Engineer: The target is a gamma-glutamylcyclotransferase family protein from Actinidia, possibly just one domain of it: MEMRERNEDTKPTRTLIFSYGTLKRGFANHVLMQDLISSNDAVFLGAYRTVSEFPLVCGPHGVPFLLNLPGSGRHRIRGELYSVSPRGLARIDELEGITLGHYERLPIQLLSASGVDGDCCSGGEVVEAEAYYAHQSFAEEMWQRKGKVGFGEYTETGEYVRRNARPKERSFLEETRLFVSSSPSSSSS

The starting design is a 90-residue minibinder: MSDELESRIRTALQILRILVRRQREAGPEELEEVLEQFREEFSALRRMYRANRELFEDILADYDDDGDVEDFERRLYRRFFGEDDEDEDE

Computed backbone of the complex, before any changes:
Amino acid sequence: MEMRERNEDTKPTRTLIFSYGTLKRGFANHVLMQDLISSNDAVFLGAYRTVSEFPLVCGPHGVPFLLNLPGSGRHRIRGELYSVSPRGLARIDELEGITLGHYERLPIQLLSASGVDGDCCSGGEVVEAEAYYAHQSFAEEMWQRKGKVGFGEYTETGEYVRRNARPKERSFLEETRLFVSSSPSSSSS
Amino acid sequence: MSDELESRIRTALQILRILVRRQREAGPEELEEVLEQFREEFSALRRMYRANRELFEDILADYDDDGDVEDFERRLYRRFFGEDDEDEDE
Repeated sequence: MEMRERNEDTKPTRTLIFSYGTLKRGFANHVLMQDLISSNDAVFLGAYRTVSEFPLVCGPHGVPFLLNLPGSGRHRIRGELYSVSPRGLARIDELEGITLGHYERLPIQLLSASGVDGDCCSGGEVVEAEAYYAHQSFAEEMWQRKGKVGFGEYTETGEYVRRNARPKERSFLEETRLFVSSSPSSSSS
Repeated sequence: MSDELESRIRTALQILRILVRRQREAGPEELEEVLEQFREEFSALRRMYRANRELFEDILADYDDDGDVEDFERRLYRRFFGEDDEDEDE
């Protein structure tokens, strides 16, 4: 019965991660996913779309935020699904600042969006995965600050500023909190 | 039985189901990765079954009519390597 003991202690557990932002193929942080794929710490599983409608907005520096306000947005968010090892998950959690209160990794329900017809989504199997939502401490304020206008897919790369090119005077949270507490100017875009 | 172990089994089952679908949709350059990942996940699932038969059979009832694990493994393997079924409208 040797296998029971070893199986329970040493078996790695994969996590399904929905990437809707800069980790997607063709976006700035996808190099992390490529590293994970090359070390067998991640596998790309296809294009997916959320079951519920969510707000997806950009904050300062073109950073995308999925807001955990289901039913508040007008879009079922399009993204990519990955299977990720515990080591890979730790690296993604670090990038997403989980322990710093930048994002929270929480459950999300998905339907496949691959295929010619976008799969129709009729009768498709719901996938239970996890996504990185904006931390709840600023999500509602972010939605209001963005005028309750979001999008269905993060596609713009020209306005994203890599982390090492940002001003260093403020932390991520300080900058985010200043942003959400400022008045939206009439130069809104 | 720990909620963590149940979650691991359910996630593994989801991944295997997705890989069956991916195998049908993958192009030639992706197929080898899909096959390798399927083998790894399938082996992991079998090890979890051998170590935790009772829990596995309870969970499998959600995915199978009778919870027969050996029949489930055979059907899953056939779906992944057998194939081409049908929404082809004929």

How does it sit?

Analyst: Its first two helices rest on the target's strands and neighboring loops. The structures and all effects on binding are computer predictions, with no laboratory measurement behind them. On helix 1, Thr11, Gln14, Ile15, Ile18 and Arg22 cover a patch around target Leu16, Leu45 and Val127. Arg8 hydrogen-bonds to the target's N-terminal loop, and Arg17 pairs with target Glu125. On helix 2, Gln37 meets target Val43, Glu41 pairs with target Arg14, and Arg47 lies near the like charge of target Lys11.

Engineer: What does I15S+A44D do?

Analyst: Binder Ile15 lies against target Arg14, Leu16 and Ser83, while Ala44 in helix 2 has no stable partner. The pair is expected to reduce affinity sharply, and no reliable binding arrangement emerges. Small, polar serine probably leaves the hydrophobic patch poorly covered, though the new aspartate could share the blame.

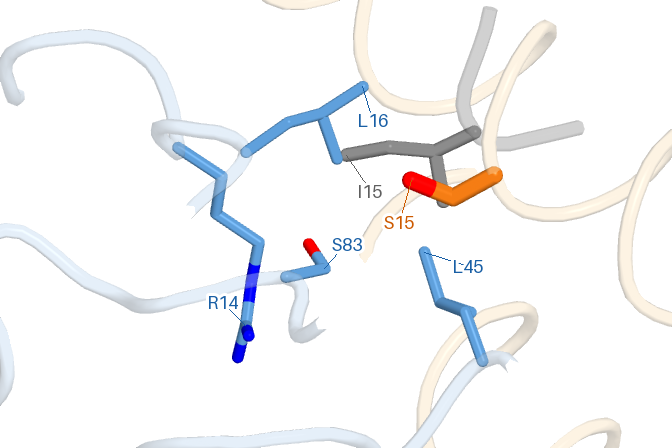
I15S is shown with target Arg14, Leu16, Leu45 and Ser83, with the old side chain gray, the new one orange and target residues blue. Throughout, dashed lines are the polar contacts of just the one model drawn; a bond that most other predictions lack is treated as absent in the text.

Engineer: Asn52 sits in a binder loop, with no lasting target contact. What about N52D?

Analyst: It is expected to enhance affinity greatly, and this variant becomes the current lead. Asp52 makes no steady contact either. Elsewhere, binder Arg8 gains packing with target Pro12 and Arg22 with target Phe44, Gln37 hydrogen-bonds to target Arg14, and Arg47 no longer crowds target Lys11. The effect seems indirect, perhaps through how the loop positions the helices.

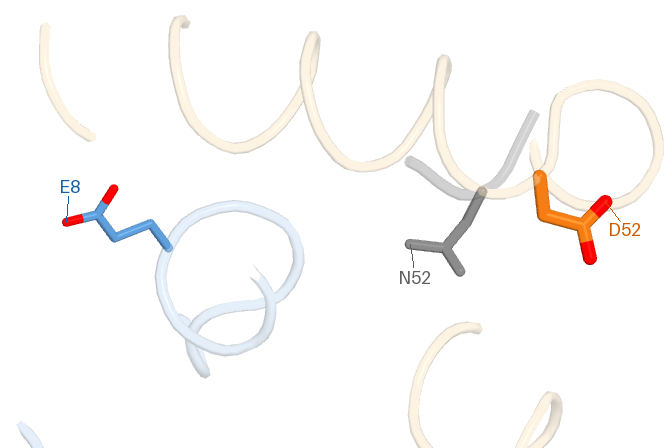
N52D is shown with target Glu8.

Engineer: And E33Q+A44T on top of that?

Analyst: Both are in helix 2, where Glu33 only grazes target Ile37 and Ala44 has no partner. Together they are expected to enhance affinity, so the current lead now carries N52D+E33Q+A44T. Gln33 still just brushes Ile37, but Thr44 reaches target Thr13. Binder Arg8 gains a hydrogen bond to the backbone of target Lys11, and Gln37 one to target Asn40. Threonine's extra bulk plausibly fills a gap, but neither substitution can be credited separately.

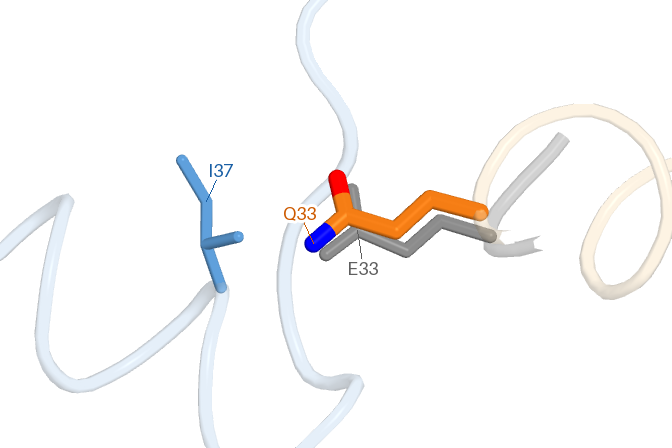
E33Q is shown with target Ile37.

Engineer: How does D68Q fare, at a binder loop position that doesn't engage the target?

Analyst: This variant is expected to reduce affinity. Gln68 stays off the interface, yet binder Glu36 and Gln37 both lose the hydrogen bonds to target Asn40 that they make in the current lead. Aspartate may help shape its loop, though the contacts don't establish that.

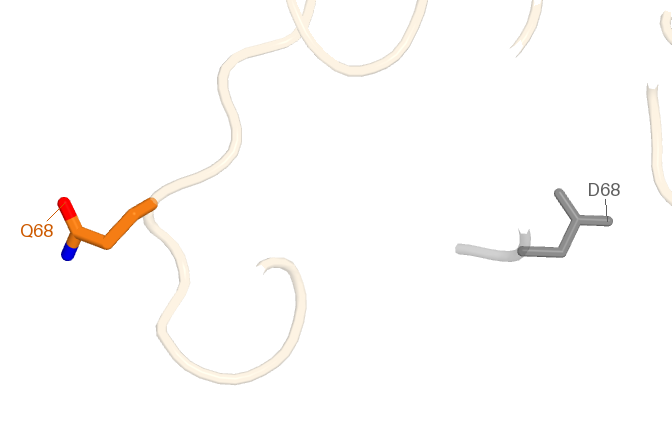
D68Q is shown with the old binder laid onto the new pose and no target residue close enough to draw.

Engineer: What happens with L5R+E40D?

Analyst: Leu5, early in helix 1, has no steady target contact. Glu40 in helix 2 forms a salt bridge with target Arg14 in the current lead. The combination is expected to reduce affinity severely, and the binder cannot be placed with confidence. A shorter acid might miss Arg14, and arginine might unsettle helix 1, but this variant cannot separate the two.

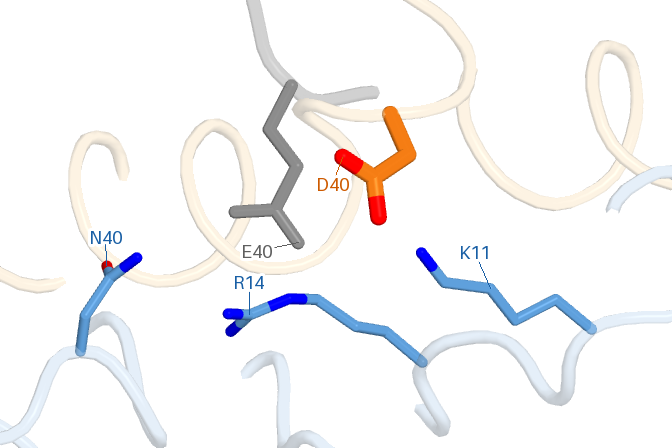
E40D is shown with target Lys11, Arg14 and Asn40, the variant laid onto the earlier design's pose.

Engineer: Then take L5R alone, replacing just that noncontacting leucine.

Analyst: By itself it is expected to reduce affinity drastically, again without a trustworthy pose. It is therefore enough to account for the previous result. No lost target contact explains this. Leucine may support the binder's own helix packing, a job that a charged side chain does poorly.

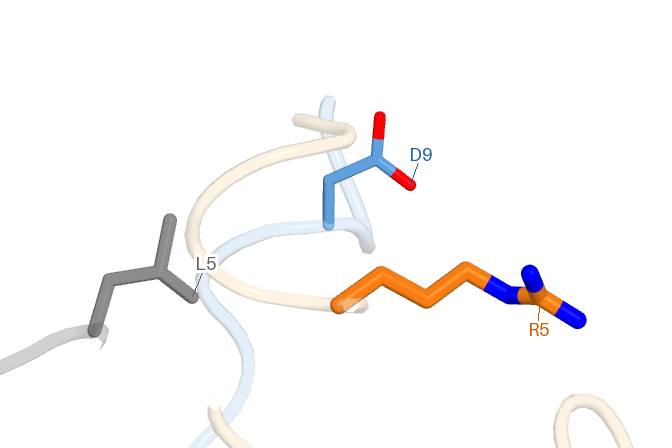
L5R is shown with target Asp9, the variant laid onto the earlier design's pose.

Engineer: What about exchanging arginines with R22M+R47S?

Analyst: Binder Arg22 rests on target Phe44 and Leu45, and Arg47 is back near target Lys11 in the current lead. Reduced affinity is expected. Met22 keeps Leu45 but loses Phe44, while Ser47 has no partner. Hydrogen bonds from binder Arg8 to the target Thr10 backbone and from Gln37 to target Asn40 also go. Any relief of charge repulsion seems outweighed, possibly by the lost reach of Arg22.

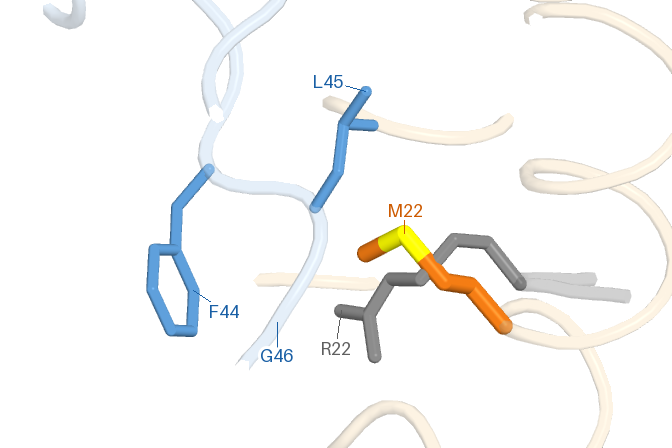
R22M is shown with target Phe44, Leu45 and Gly46.

Engineer: E4R reverses a charge near the start of helix 1, where Glu4 has no target partner. Does it matter?

Analyst: Affinity is expected to stay about the same, and the current lead stands. Arg4 finds no partner either, which suggests the side chain faces solvent. The bond from binder Gln37 to target Asn40 disappears, apparently at little cost.

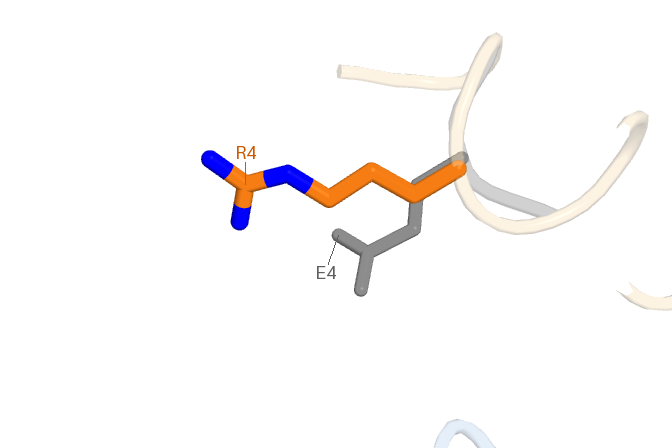
E4R is shown with no target residue near enough to draw.

Engineer: Suppose L5R+D68Q are combined, both at positions without steady target contacts.

Analyst: A steep reduction in affinity is expected, and no dependable complex forms in the prediction. That resembles L5R alone, so changing the loop evidently does nothing to compensate for the arginine.

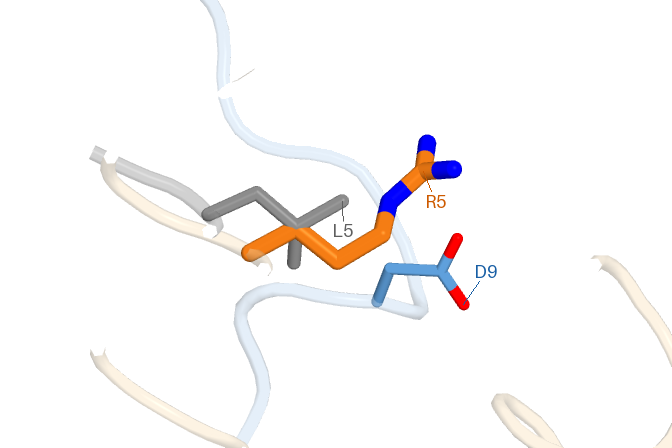
L5R is shown with target Asp9.

Engineer: And E4R+D68Q, where again neither original residue holds the target?

Analyst: This pair is expected to reduce affinity greatly. Neither new side chain makes contact, but the binder shifts. Its Arg47 now presses against target Lys11, Arg8 loses its bonds to the backbone of target Thr10 and Lys11, and Glu36 lets go of target Asn40. The predicted loss exceeds that of D68Q alone, so a substitution tolerated singly may hurt in combination. Both add net positive charge, though the cause of the shift is unclear.

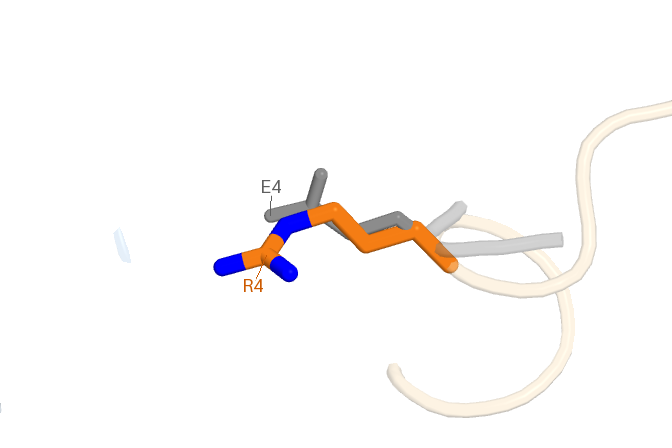
E4R is shown without target residues, as none lies close enough.

Engineer: What comes of R8L+Q14N in helix 1?

Analyst: Binder Arg8 hydrogen-bonds to the backbone of target Thr10 and Lys11 and lies against Thr10 and Thr13. Gln14 nestles against target Leu16, Val127 and Glu128, bonding to the Glu128 backbone. The variant is expected to reduce affinity heavily, with no credible pose. Leucine's side chain cannot hydrogen-bond, and asparagine may be too short to reach the strand. Either could be responsible.

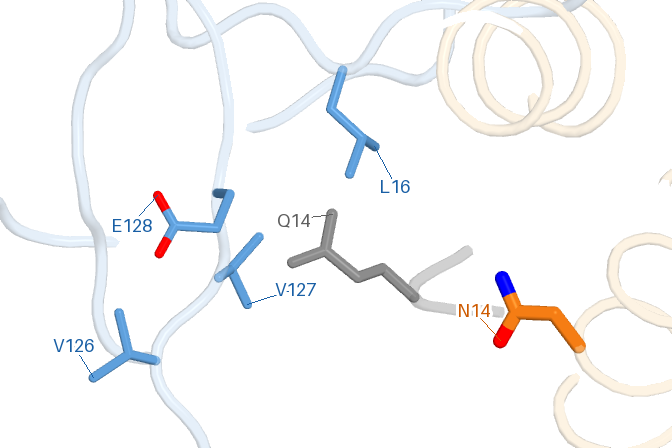
Q14N is shown with target Leu16, Val126, Val127 and Glu128, the variant laid onto the earlier design's pose.

Engineer: How about R8Q alone, changing that same arginine on the target's loop?

Analyst: Little change in affinity is expected. Gln8 keeps the packing with target Thr13 but gives up the backbone bonds, and binder Gln37 loses target Asn40. Arginine's charge and hydrogen bonds appear dispensable here, at least when a fairly long polar side chain remains.

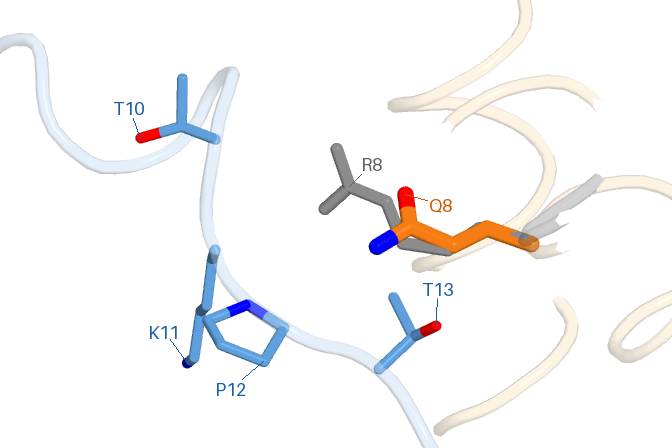
R8Q is shown with target Thr10, Lys11, Pro12 and Thr13.

Engineer: Ser43 in binder helix 2 has no regular target contact. What does S43E bring?

Analyst: The prediction leaves affinity essentially unchanged. Glu43 gains no partner. Binder Arg8 loses its bond to the target Thr10 backbone, and Glu36 and Gln37 lose theirs to target Asn40. D68Q removes those same Asn40 bonds, so their loss alone probably doesn't explain its result.

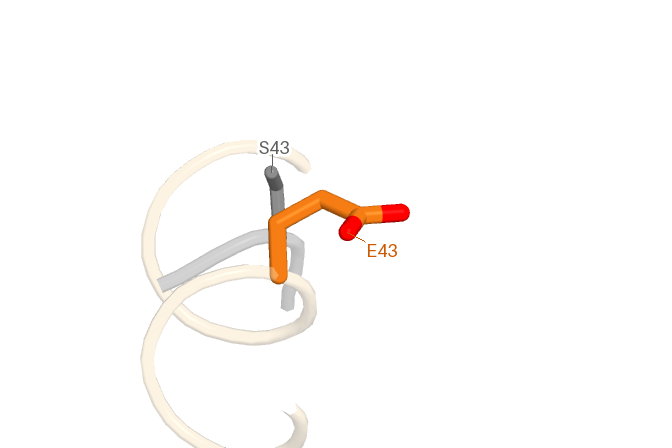
S43E is shown with no target residue within drawing range.

Engineer: What if E40D is made by itself, at the salt bridge to target Arg14?

Analyst: That is expected to reduce affinity. Asp40 has no steady target contact, and the bonds from binder Arg8 to the target Lys11 backbone and from Gln37 to target Asn40 vanish too. Aspartate keeps the charge but is one methylene shorter, so reach is the likely issue.

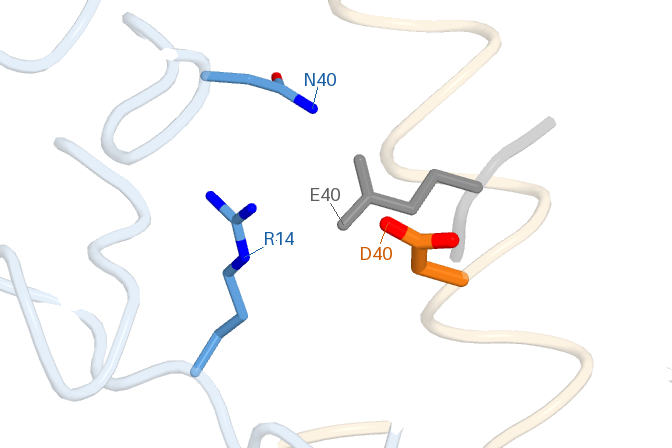
E40D is shown with target Arg14 and Asn40.

Engineer: Where does R8E+L19P land?

Analyst: Binder Arg8 holds the target loop at Thr10, Lys11 and Thr13, while Leu19 only skims target Leu45. Affinity is expected to fall dramatically, and the binder's placement becomes uncertain. Proline lacks a backbone amide hydrogen and probably disrupts helix 1, which carries much of the interface. The charge reversal at position 8 may also contribute.

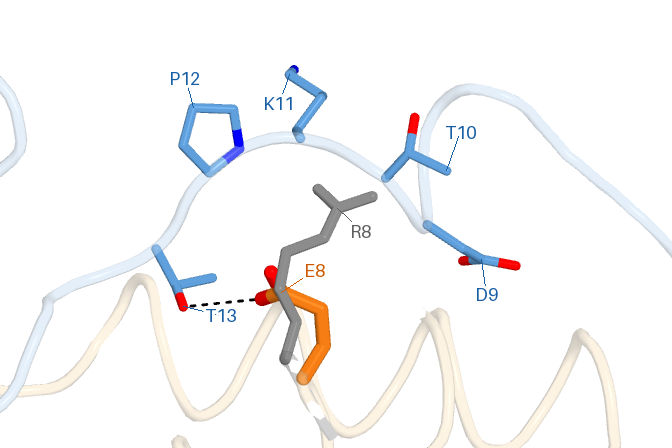
R8E is shown with target Asp9, Thr10, Lys11, Pro12 and Thr13.

Engineer: Consider R8K+L31R, which changes that loop-binding arginine and a helix 2 leucine with no target partner.

Analyst: Expected affinity is comparable to that of the current lead, which stays. Like glutamine, Lys8 rests on target Thr13 without the backbone bonds. Arg31 makes no contact, and binder Gln37 loses target Asn40. This supports the idea that position 8 accepts other long polar residues.

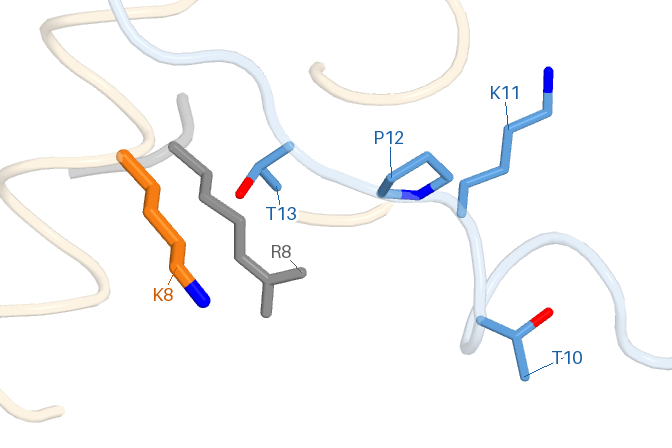
R8K is shown with target Thr10, Lys11, Pro12 and Thr13.

Engineer: What is the forecast for R22T+E40A?

Analyst: Binder Arg22 covers target Phe44 and Leu45, and Glu40 pairs with target Arg14. Replacing both is expected to reduce affinity by a wide margin, leaving no convincing pose. Threonine is probably too short to cover that strand, and alanine cannot form a salt bridge. This fits the earlier variants at both positions, though each substitution's share is unknown.

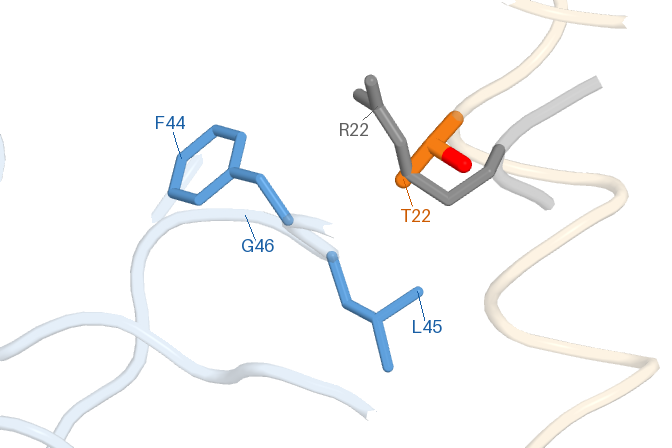
R22T is shown with target Phe44, Leu45 and Gly46.

Engineer: And E30D, where Glu30 in helix 2 lightly brushes target Arg25 and Phe44?

Analyst: No appreciable change in affinity is expected. Asp30 loses even those faint contacts. Shortening a glutamate seems to cost little at this edge, unlike at position 40, where it breaks a salt bridge.

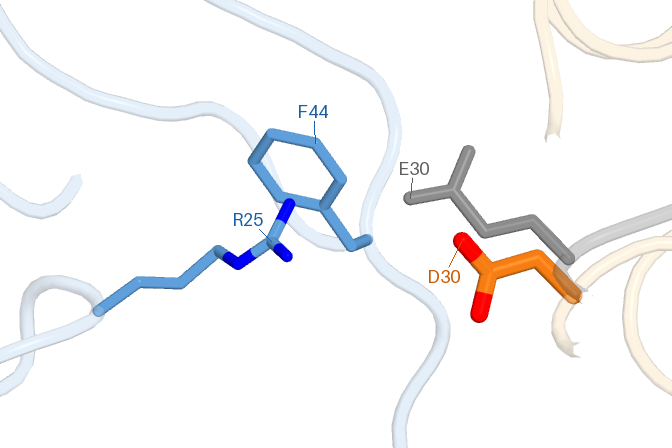
E30D is shown with target Arg25 and Phe44.

Engineer: Which design comes out best overall?

Analyst: The one carrying N52D+E33Q+A44T. Its interface is confidently predicted, and it is expected to enhance affinity greatly over the start: MSDELESRIRTALQILRILVRRQREAGPEELEQVLEQFREEFSTLRRMYRADRELFEDILADYDDDGDVEDFERRLYRRFFGEDDEDEDE

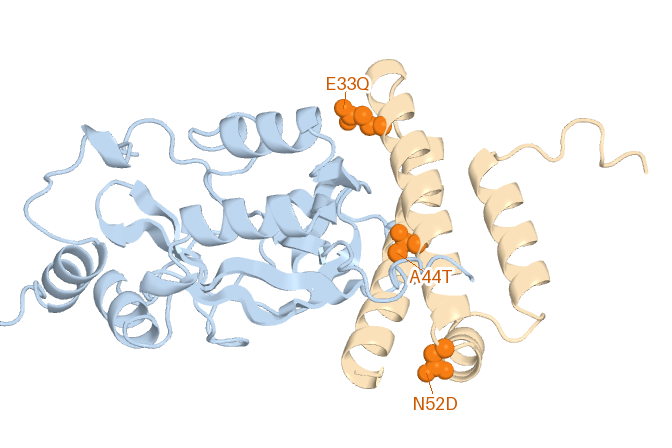
The whole final complex is shown with the target pale blue, the binder pale orange and the side chains that differ from the start as orange spheres.

Engineer: So what does this target want from a binder?

Analyst: The predictions favor an intact helix 1 covering target Leu16, Leu45 and Val127 with Thr11 and hydrophobic Ile15 and Ile18. Gln14 adds a bond to the target Glu128 backbone, and long Arg22 spans target Phe44 and Leu45. At the edge, Arg17 pairs with target Glu125 and Arg21 bonds to target Ser112. Those roles rest on modelled contacts or paired substitutions. Position 8 accepts arginine, glutamine or lysine against target Thr13.

On helix 2, they favor a full-length glutamate at position 40 for target Arg14, with Gln37 bonding to that same arginine, and Thr44 together with Gln33. Bonds to target Asn40 appear optional. Away from the interface, they favor Asp52, Asp68 and Leu5. They disfavor arginine at position 5 and a shorter acid at 40. On the evidence of pairs only, they also argue against proline within helix 1 and smaller side chains at 14, 15 and 22.